User: How can an antibody grip a surface where charged side chains sit among small hydrophobic patches and exposed backbone? The target is a halobacterial output domain-containing protein from Halorientalis, possibly just one domain, and the binder is an Fv.

Target: MADESISYALVRKVAAEKEVDPAALTPLHDVIDPDALESMFDDTGGSVLRNGHVSFDYEGFTVEIDHERSVSLRANHDDG

Starting Fv: VH: EVTLKESGPALVKPTQTLTLTCTFSGFSLSTPGIAVGWIRQPPGKALEWLANINYNGIKRYNPSLKNRLTISKDTSKNQVVLTMTNMDPVDTATYYCARRDLTAFDVWGQGTMVTVSS VL: DIQMTQSPSSLSASVGDRVTITCLASEDVLNVLAWYQQKPGKAPKLLIYAASTLESGVPSRFSGSGSGTDYTLTISSLQPEDFATYYCQQTFHTPLTFGGGTKVEIK

This is the structural model for those sequences.
């Protein structure tokens, strides 16, 4: 199985959770720059982002990506 | 009825800056999932995507032209403006604006021919 | 950049023929692919989006299929008004690239 980019993994995970074709989703590039997202997790050695994560809203979820490139989804709710 | 119309100069000289305005009606650029994009087509050649601006004001540019392009919107006038710097004869093309609804350009303007010539 | 290779670049066919146009993406585009028809001197017209969904008002002789990197536009019975150039476009990842086009000529 070929390595999958964060953008592909994210879009597939959201599509699966919503039980829709990926083509029915708002394009990811409408929300975040996919190339910038991929570059944040590039292994260039001595990364300053070793403990960091990225969080953003997409398709009714809060998307979180940790330093190990793990994608998790949390359904949005107002929890003030 | 959704319509878009391109306006701007038909002729520009090399090195000049091109400014094109897309005036649209029948939809709001504030609607989620909606964007307006610019696509060009040199005579007898394929379509080339240039830029989008979406309902949230997020802008995306073709990276081959990124340093030359600026896109903006004026929601109160139903207009999207594209500026392209340092025009060259190879930029001679028909320029289209089009609505993108989610993942496809479903309504197009008629296009405007721009010739870049000394 | 995702490259879109469209084939053939041109074809000639008779009225009533089944016509197949192929679009090959350099990477998976997750069905985020559209087909357009363009007649001389006119703007492109959307035929199919999401790889296989027919745009409202488009004749049912047009269909789209495929997945992953391989996509196909089919005209089941070519009509005289189908003389045009056809383009695929992926909109999964910027730049939103078009295929090189397929010119369909009616014999």
């Amino acid at each position: 199985m070929a390595d999958e980019s964060i953008s592909y993994a994210l879009v597939r995970k959201v599509a699966a959770e919503k039980e829709v074709d990926p083509a029915a989703l708002t394009p990811l590039h409408d929300v975040i720059d996919p190339d910038a997202l991929e570059s944040m997790f590039d292994d260039t050695g001595g990364s300053v982002l070793r403990n960091g994560h990225v969080s953003f809203d997409y398709e009714g979820f809060t998307v979180e990506i940790d330093h190990e490139r793990s994608v998790s989804l949390r359904a949005n709710h107002d929890d003030g | 009825e959704v319509t878009l119309k391109e306006s701007g100069p038909a002729l520009v000289k090399p090195t000049q800056t091109l400014t094109l305005t897309c005036t649209f009606s029948g939809f709001s650029l504030s609607t989620p999932g909606i964007a307006v994009g610019w696509i060009r087509q040199p005579p007898g050649k394929a379509l080339e995507w240039l830029a989008n601006i979406n309902y949230n004001g997020i802008k995306r540019y073709n990276p081959s032209l990124k340093n030359r392009l600026t896109i903006s919107k004026d929601t109160s006038k139903n207009q999207v403006v594209l500026t392209m710097t340092n025009m060259d004869p190879v930029d001679t093309a028909t320029y289209y604006c089009a609505r993108r609804d989610l993942t496809a350009f479903d309504v197009w303007g008629q296009g405007t021919m721009v010739t870049v010539s000394s | 950049d995702i490259q879109m290779t469209q084939s053939p670049s041109s074809l000639s066919a008779s009225v009533g023929d089944r016509v197949t146009i192929t679009c090959l993406a350099s990477e998976d585009v997750l069905n985020v692919l559209a087909w357009y028809q363009q007649k001389p001197g006119k703007a492109p017209k959307l035929l199919i989006y999401a790889a296989s969904t027919l745009e409202s008002g488009v004749p049912s002789r047009f269909s789209g299929s495929g997945s992953g990197t391989d996509y196909t536009l089919t005209i089941s019975s070519l009509q005289p008004e189908d003389f045009a150039t056809y383009y695929c476009q992926q909109t999964f990842h910027t730049p939103l690239t078009f295929g090189g086009g397929t010119k369909v000529e009616i014999k």

Advisor: It has to cover the nonpolar patches while giving buried polar groups partners in place of water. All structures and binding effects here are inferred by computation, not measured. Numbering is sequential along each chain, and each design is built on and compared with the best so far, the template.

User: Verdict on heavy p.Arg60Gly with light p.Glu27Arg?

Advisor: Strongly detrimental, by prediction. Heavy Arg60 hydrogen-bonds to the backbone of target His29 and Ile32 and lies against Asp33, while light Glu27 hydrogen-bonds to target Tyr8. Glycine removes that reach and arginine reverses the glutamate's charge. Either could matter, but the variant has no reliable bound model to inspect.

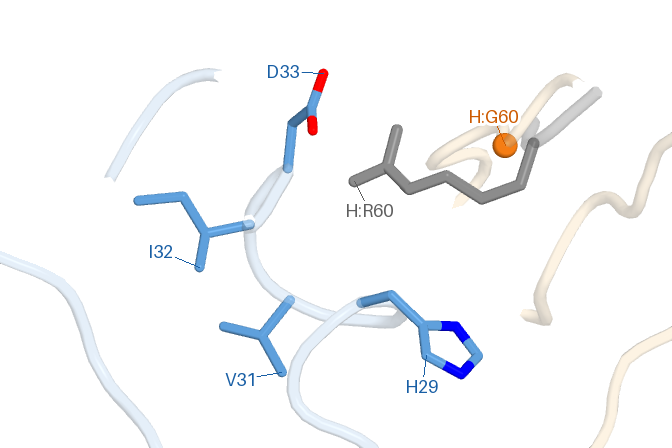
Heavy p.Arg60Gly beside target His29, Ile32 and Asp33, with the old side chain gray, the new orange and target residues blue. In every panel, a dashed line is a polar contact in that particular model; the text follows the consensus of the predictions, so the two can differ.

User: True or false: heavy p.Leu102Phe with light p.Leu30Tyr and p.Asn31Leu would cost some binding.

Advisor: True, predicted binding falls sharply, leaving the new contacts uncertain. Light Leu30 nestles among target Tyr8, Val11, Arg12 and Pro22, and heavy Leu102 grazes target Thr26 and Pro27; rings may crowd either spot. Leucine also cannot keep light Asn31's hydrogen bond to target Asp21.

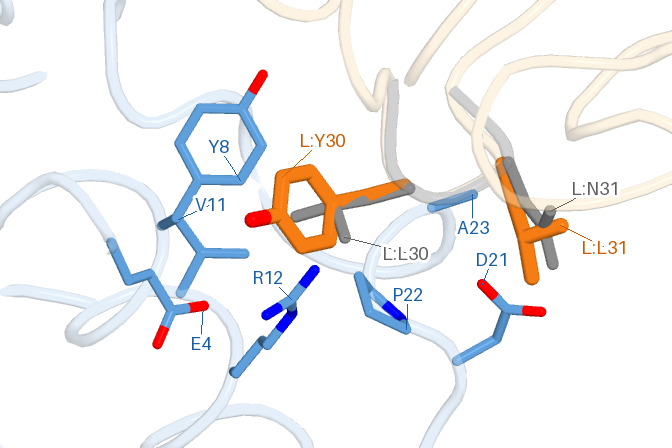
Light p.Leu30Tyr and p.Asn31Leu overlaid on the template's pose, near target Tyr8, Val11, Arg12, Asp21 and Pro22.

User: Real talk, is heavy p.Tyr55Trp with light p.Asp28Thr and p.Phe92Tyr bad news?

Advisor: Yes, modelled binding suffers badly, and no convincing complex emerges. Threonine lacks the charge for light Asp28's salt bridge to target Arg12, and tyrosine adds a hydroxyl where light Phe92 meets target Tyr8 and Val11. Heavy Tyr55 only brushes target Thr26 and Asp30, though the three effects cannot be separated.

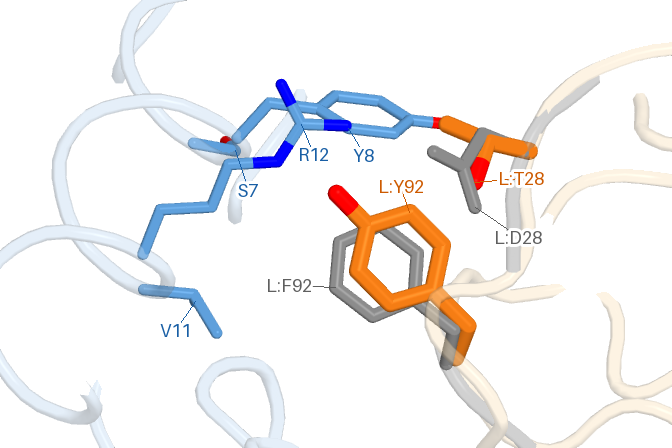
Light p.Phe92Tyr and p.Asp28Thr overlaid on the template's pose, near target Tyr8, Val11 and Arg12.

User: Verdict on heavy p.Leu102Phe alone?

Advisor: Strongly detrimental in the prediction, with no dependable placement on the target. This CDR-H3 leucine only skims target Thr26 and Pro27, but sparse contact need not mean spare room: a rigid ring may not fit.

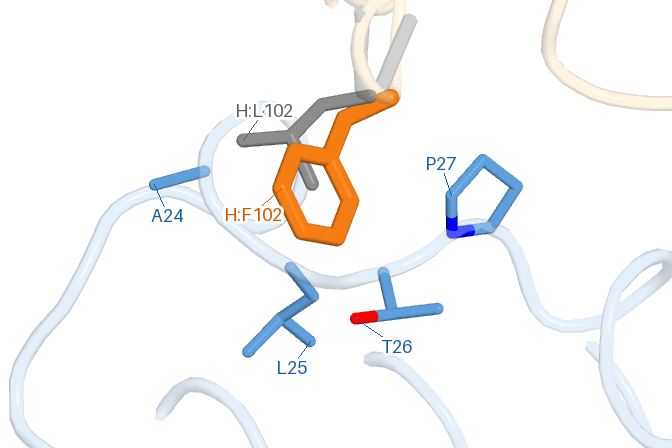
Heavy p.Leu102Phe overlaid on the template's pose, beside target Ala24 through Pro27.

User: True or false: heavy p.Ile58Arg and p.Arg60Asn with light p.Leu30Ile would weaken binding.

Advisor: True, a large loss is predicted, and the new arrangement is unresolved. Heavy Ile58's nonpolar contact with target Val31 would acquire a charge, and asparagine probably falls short of heavy Arg60's backbone partners. Isoleucine branches earlier than light Leu30, so it may fit differently against target Tyr8 and Val11.

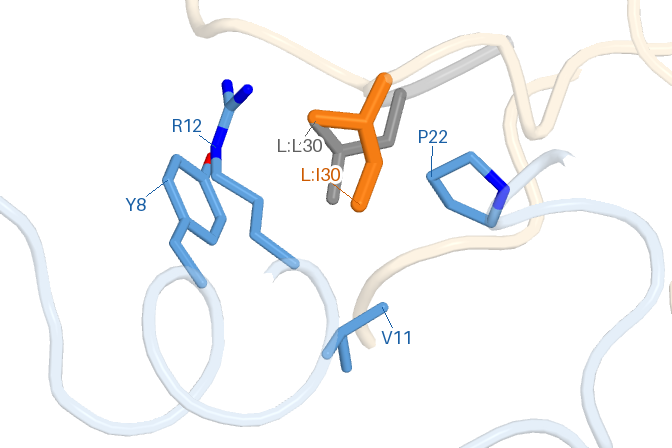
Light p.Leu30Ile among target Tyr8, Val11, Arg12 and Pro22.

User: Are heavy p.Tyr55Trp and p.Leu102Ile with light p.His93Met bad news?

Advisor: No, good news: predicted binding rises, and this becomes the template. Light His93's contact with target Pro34 and hydrogen bond to Asp35 give way to faint methionine contacts with target Ser7, Tyr8 and His29. Heavy Trp55 grazes target Asp30, heavy Ile102 grazes target Leu25 and Pro27, and heavy Asn54 loses its packing against target Asp30. These contacts do not explain the gain.

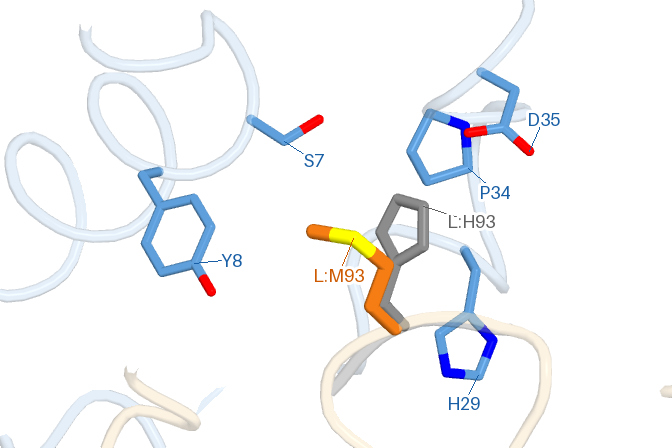
Light p.His93Met with target Ser7, Tyr8, His29, Pro34 and Asp35.

User: Verdict on heavy p.Pro32Asn and p.Gly33Asn?

Advisor: Beneficial, as computed, so both join the template. Neither original residue holds a steady target contact, nor does heavy Asn32. Heavy Asn33, however, hydrogen-bonds to target Thr26, and heavy Trp55 now settles against target Thr26 and Asp30. The added bond plausibly helps, though removing proline may also reshape the loop.

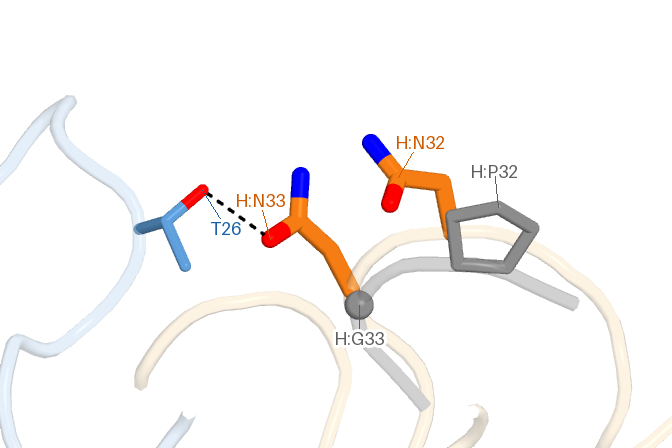
Heavy p.Gly33Asn and p.Pro32Asn with target Thr26.

User: True or false: heavy p.Arg60Tyr with light p.Asp28Ile and p.Asn31Leu would sacrifice binding.

Advisor: True, expected binding drops steeply, without a trustworthy bound structure. Tyrosine is unlikely to reproduce heavy Arg60's backbone bonds. The hydrocarbon side chains replacing light Asp28 and Asn31 offer no salt bridge to target Arg12 or hydrogen bond to Asp21.

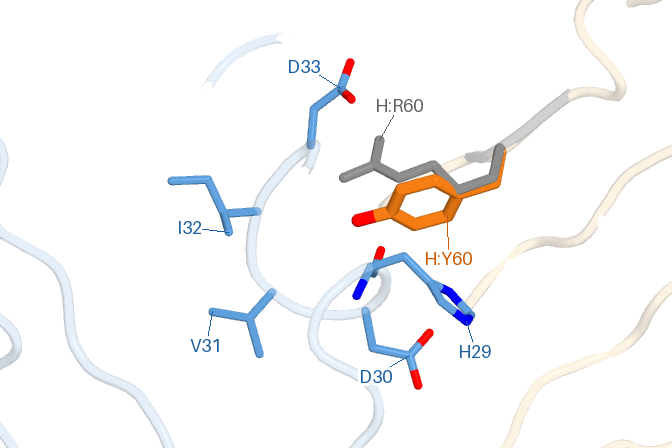
Heavy p.Arg60Tyr overlaid on the template's pose, beside target His29 through Asp33.

User: Do heavy p.Asn54Ile and p.Arg100Leu spell trouble?

Advisor: Yes, predicted binding suffers greatly, and the geometry becomes uncertain. Both original residues hold target Asp30, heavy Asn54 through hydrogen bonds to its backbone and side chain, heavy Arg100 through a salt bridge. Surrounding a carboxylate with hydrocarbon probably strips away water without compensation.

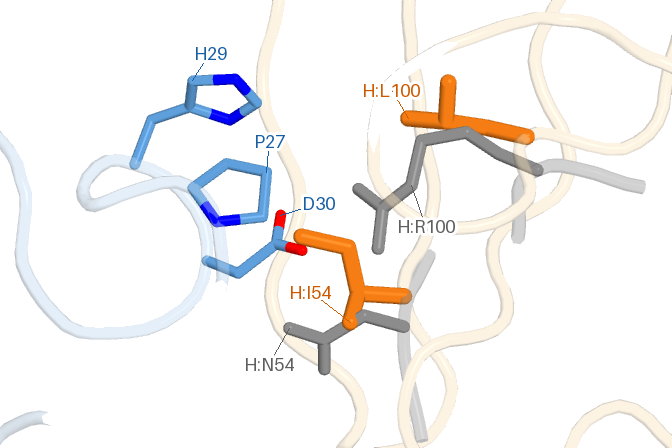
Heavy p.Asn54Ile and p.Arg100Leu near target Pro27, His29 and Asp30.

User: Verdict on light p.Glu27Asp?

Advisor: About neutral by prediction, so the template keeps glutamate. In this template light Glu27 only brushes target Tyr8, as does the shorter aspartate. With charge preserved, length seems to matter little.

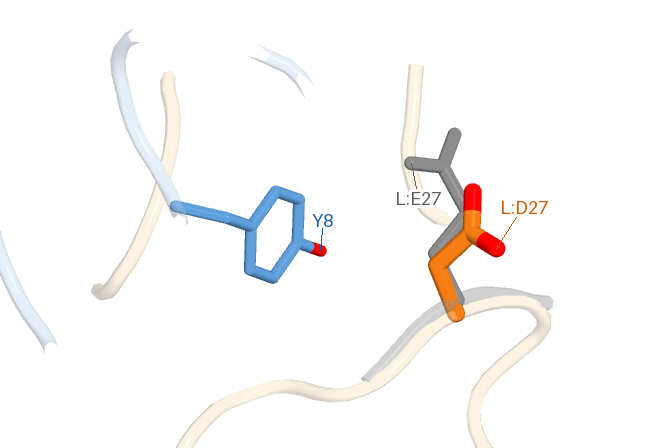
Light p.Glu27Asp beside target Tyr8.

User: True or false: heavy p.Ile102Leu would cost some binding.

Advisor: False; it gains predicted binding, and leucine returns to the template. Isoleucine skims target Ala24, Leu25, Pro27 and Asp30, whereas leucine rests firmly against Ala24. Since the two are isomers, shape is the likely reason. The earlier trio may therefore have improved despite its isoleucine.

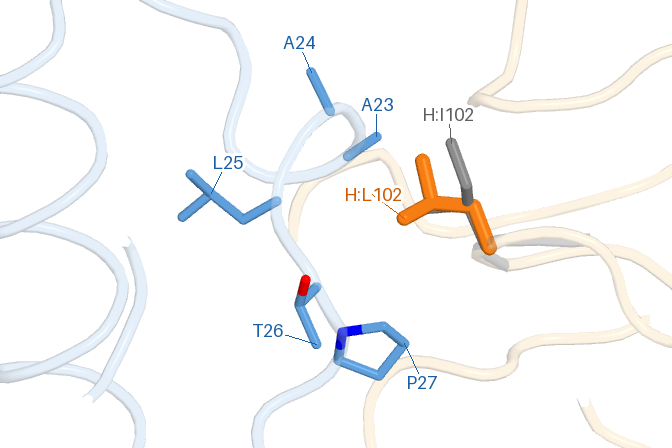
Heavy p.Ile102Leu beside target Ala23 through Pro27.

User: Real talk, are light p.Thr91Leu and p.Thr94Asn bad news?

Advisor: Yes, computed binding suffers severely, with no clear docking arrangement. Both threonines meet target His29, light Thr91 through a backbone hydrogen bond and light Thr94 through packing. Leucine's bulk might displace that backbone, while asparagine lacks threonine's methyl group.

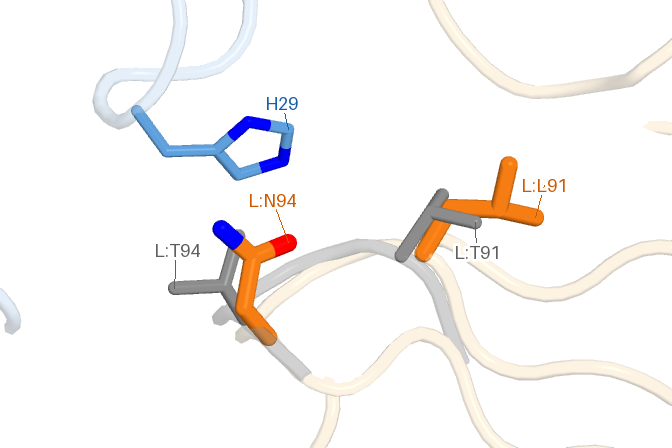
Light p.Thr91Leu and p.Thr94Asn around target His29.

User: Verdict on heavy p.Arg60His with light p.Leu30Phe?

Advisor: Strongly detrimental as modelled, and no new contacts can be trusted. Histidine is shorter than arginine and mostly uncharged, so it may miss the backbone of target His29 and Ile32. Phenylalanine may overfill light Leu30's niche.

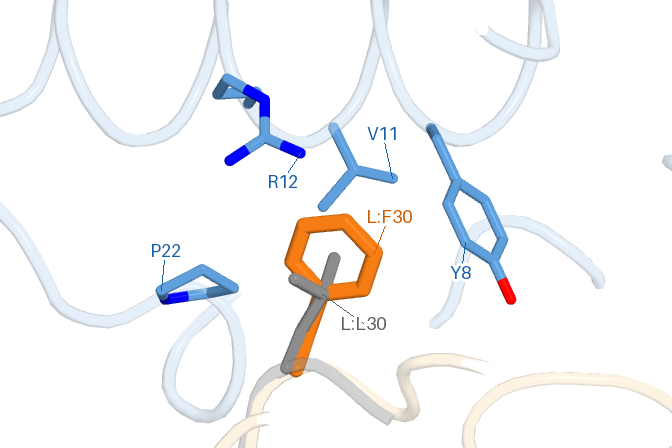
Light p.Leu30Phe among target Tyr8, Val11, Arg12 and Pro22.

User: True or false: heavy p.Arg100Leu and p.Leu102Phe would reduce binding.

Advisor: True, the predicted loss is large, with no credible complex. The salt bridge to target Asp30 becomes impossible, and a ring replaces the leucine against target Ala24. That phenylalanine fares badly alone in an earlier template, so the arginine's share is unclear.

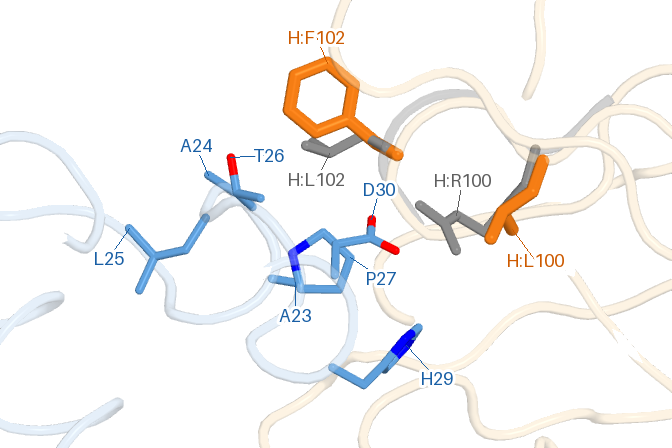
Heavy p.Leu102Phe and p.Arg100Leu near target Ala24, Pro27 and Asp30.

User: Is heavy p.Asn33Gly with light p.Thr91Ser bad news?

Advisor: Yes, predicted binding suffers, though less drastically, and the template stands. Glycine loses the hydrogen bond to target Thr26, while light Ser91 keeps the backbone bond to target His29. Packing also disappears between heavy Leu102 and target Ala24, and between light Leu96 and target His29. This fits a useful role for heavy Asn33 without isolating it.

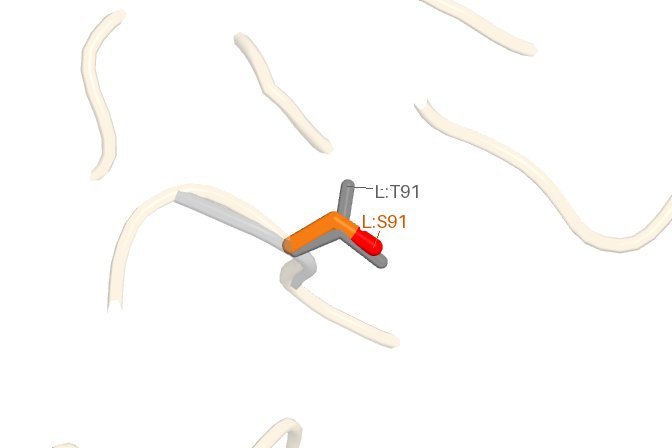
Light p.Thr91Ser, with no target residue near enough to draw.

User: Which design is best overall?

Advisor: The one carrying heavy p.Pro32Asn, p.Gly33Asn and p.Tyr55Trp with light p.His93Met. It is predicted to bind far better than the start, with a confidently modelled interface.

Final Fv: VH: EVTLKESGPALVKPTQTLTLTCTFSGFSLSTNNIAVGWIRQPPGKALEWLANINWNGIKRYNPSLKNRLTISKDTSKNQVVLTMTNMDPVDTATYYCARRDLTAFDVWGQGTMVTVSS VL: DIQMTQSPSSLSASVGDRVTITCLASEDVLNVLAWYQQKPGKAPKLLIYAASTLESGVPSRFSGSGSGTDYTLTISSLQPEDFATYYCQQTFMTPLTFGGGTKVEIK

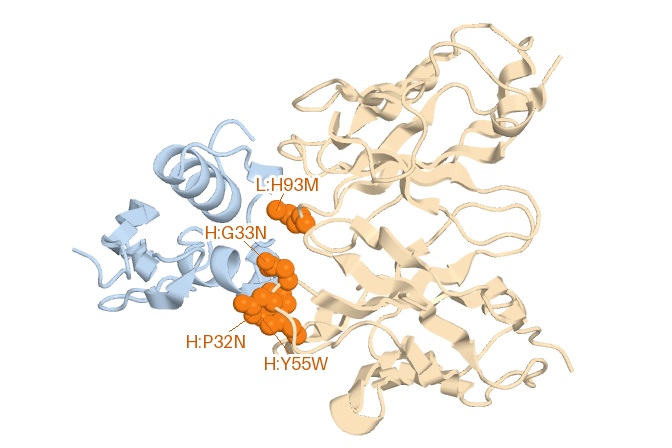
The final complex, target pale blue and binder pale orange, with side chains that differ from the start as orange spheres.

User: What does this target want from a binder?

Advisor: The predictions favor matched polar partners: heavy Arg60 reaching the backbone of target His29 and Ile32, heavy Asn54 and Arg100 holding target Asp30, and heavy Asn33 bonding to target Thr26. Light Asp28 and Asn31 answer target Arg12 and Asp21.

They also favor closely fitted packing: heavy Leu102 on target Ala24, heavy Trp55 over target Thr26 and Asp30, heavy Ile58 on target Val31, light Leu30 and Phe92 against target Tyr8 and Val11, and light Thr91, Thr94 and Leu96 around target His29.

The clearest preference is at heavy position 102, where leucine beats isoleucine and phenylalanine is strongly disfavored. On evidence from combined mutations only, the predictions also discourage replacing heavy Arg60, reshaping light Leu30, or giving the target's charged groups hydrocarbon in place of polar partners.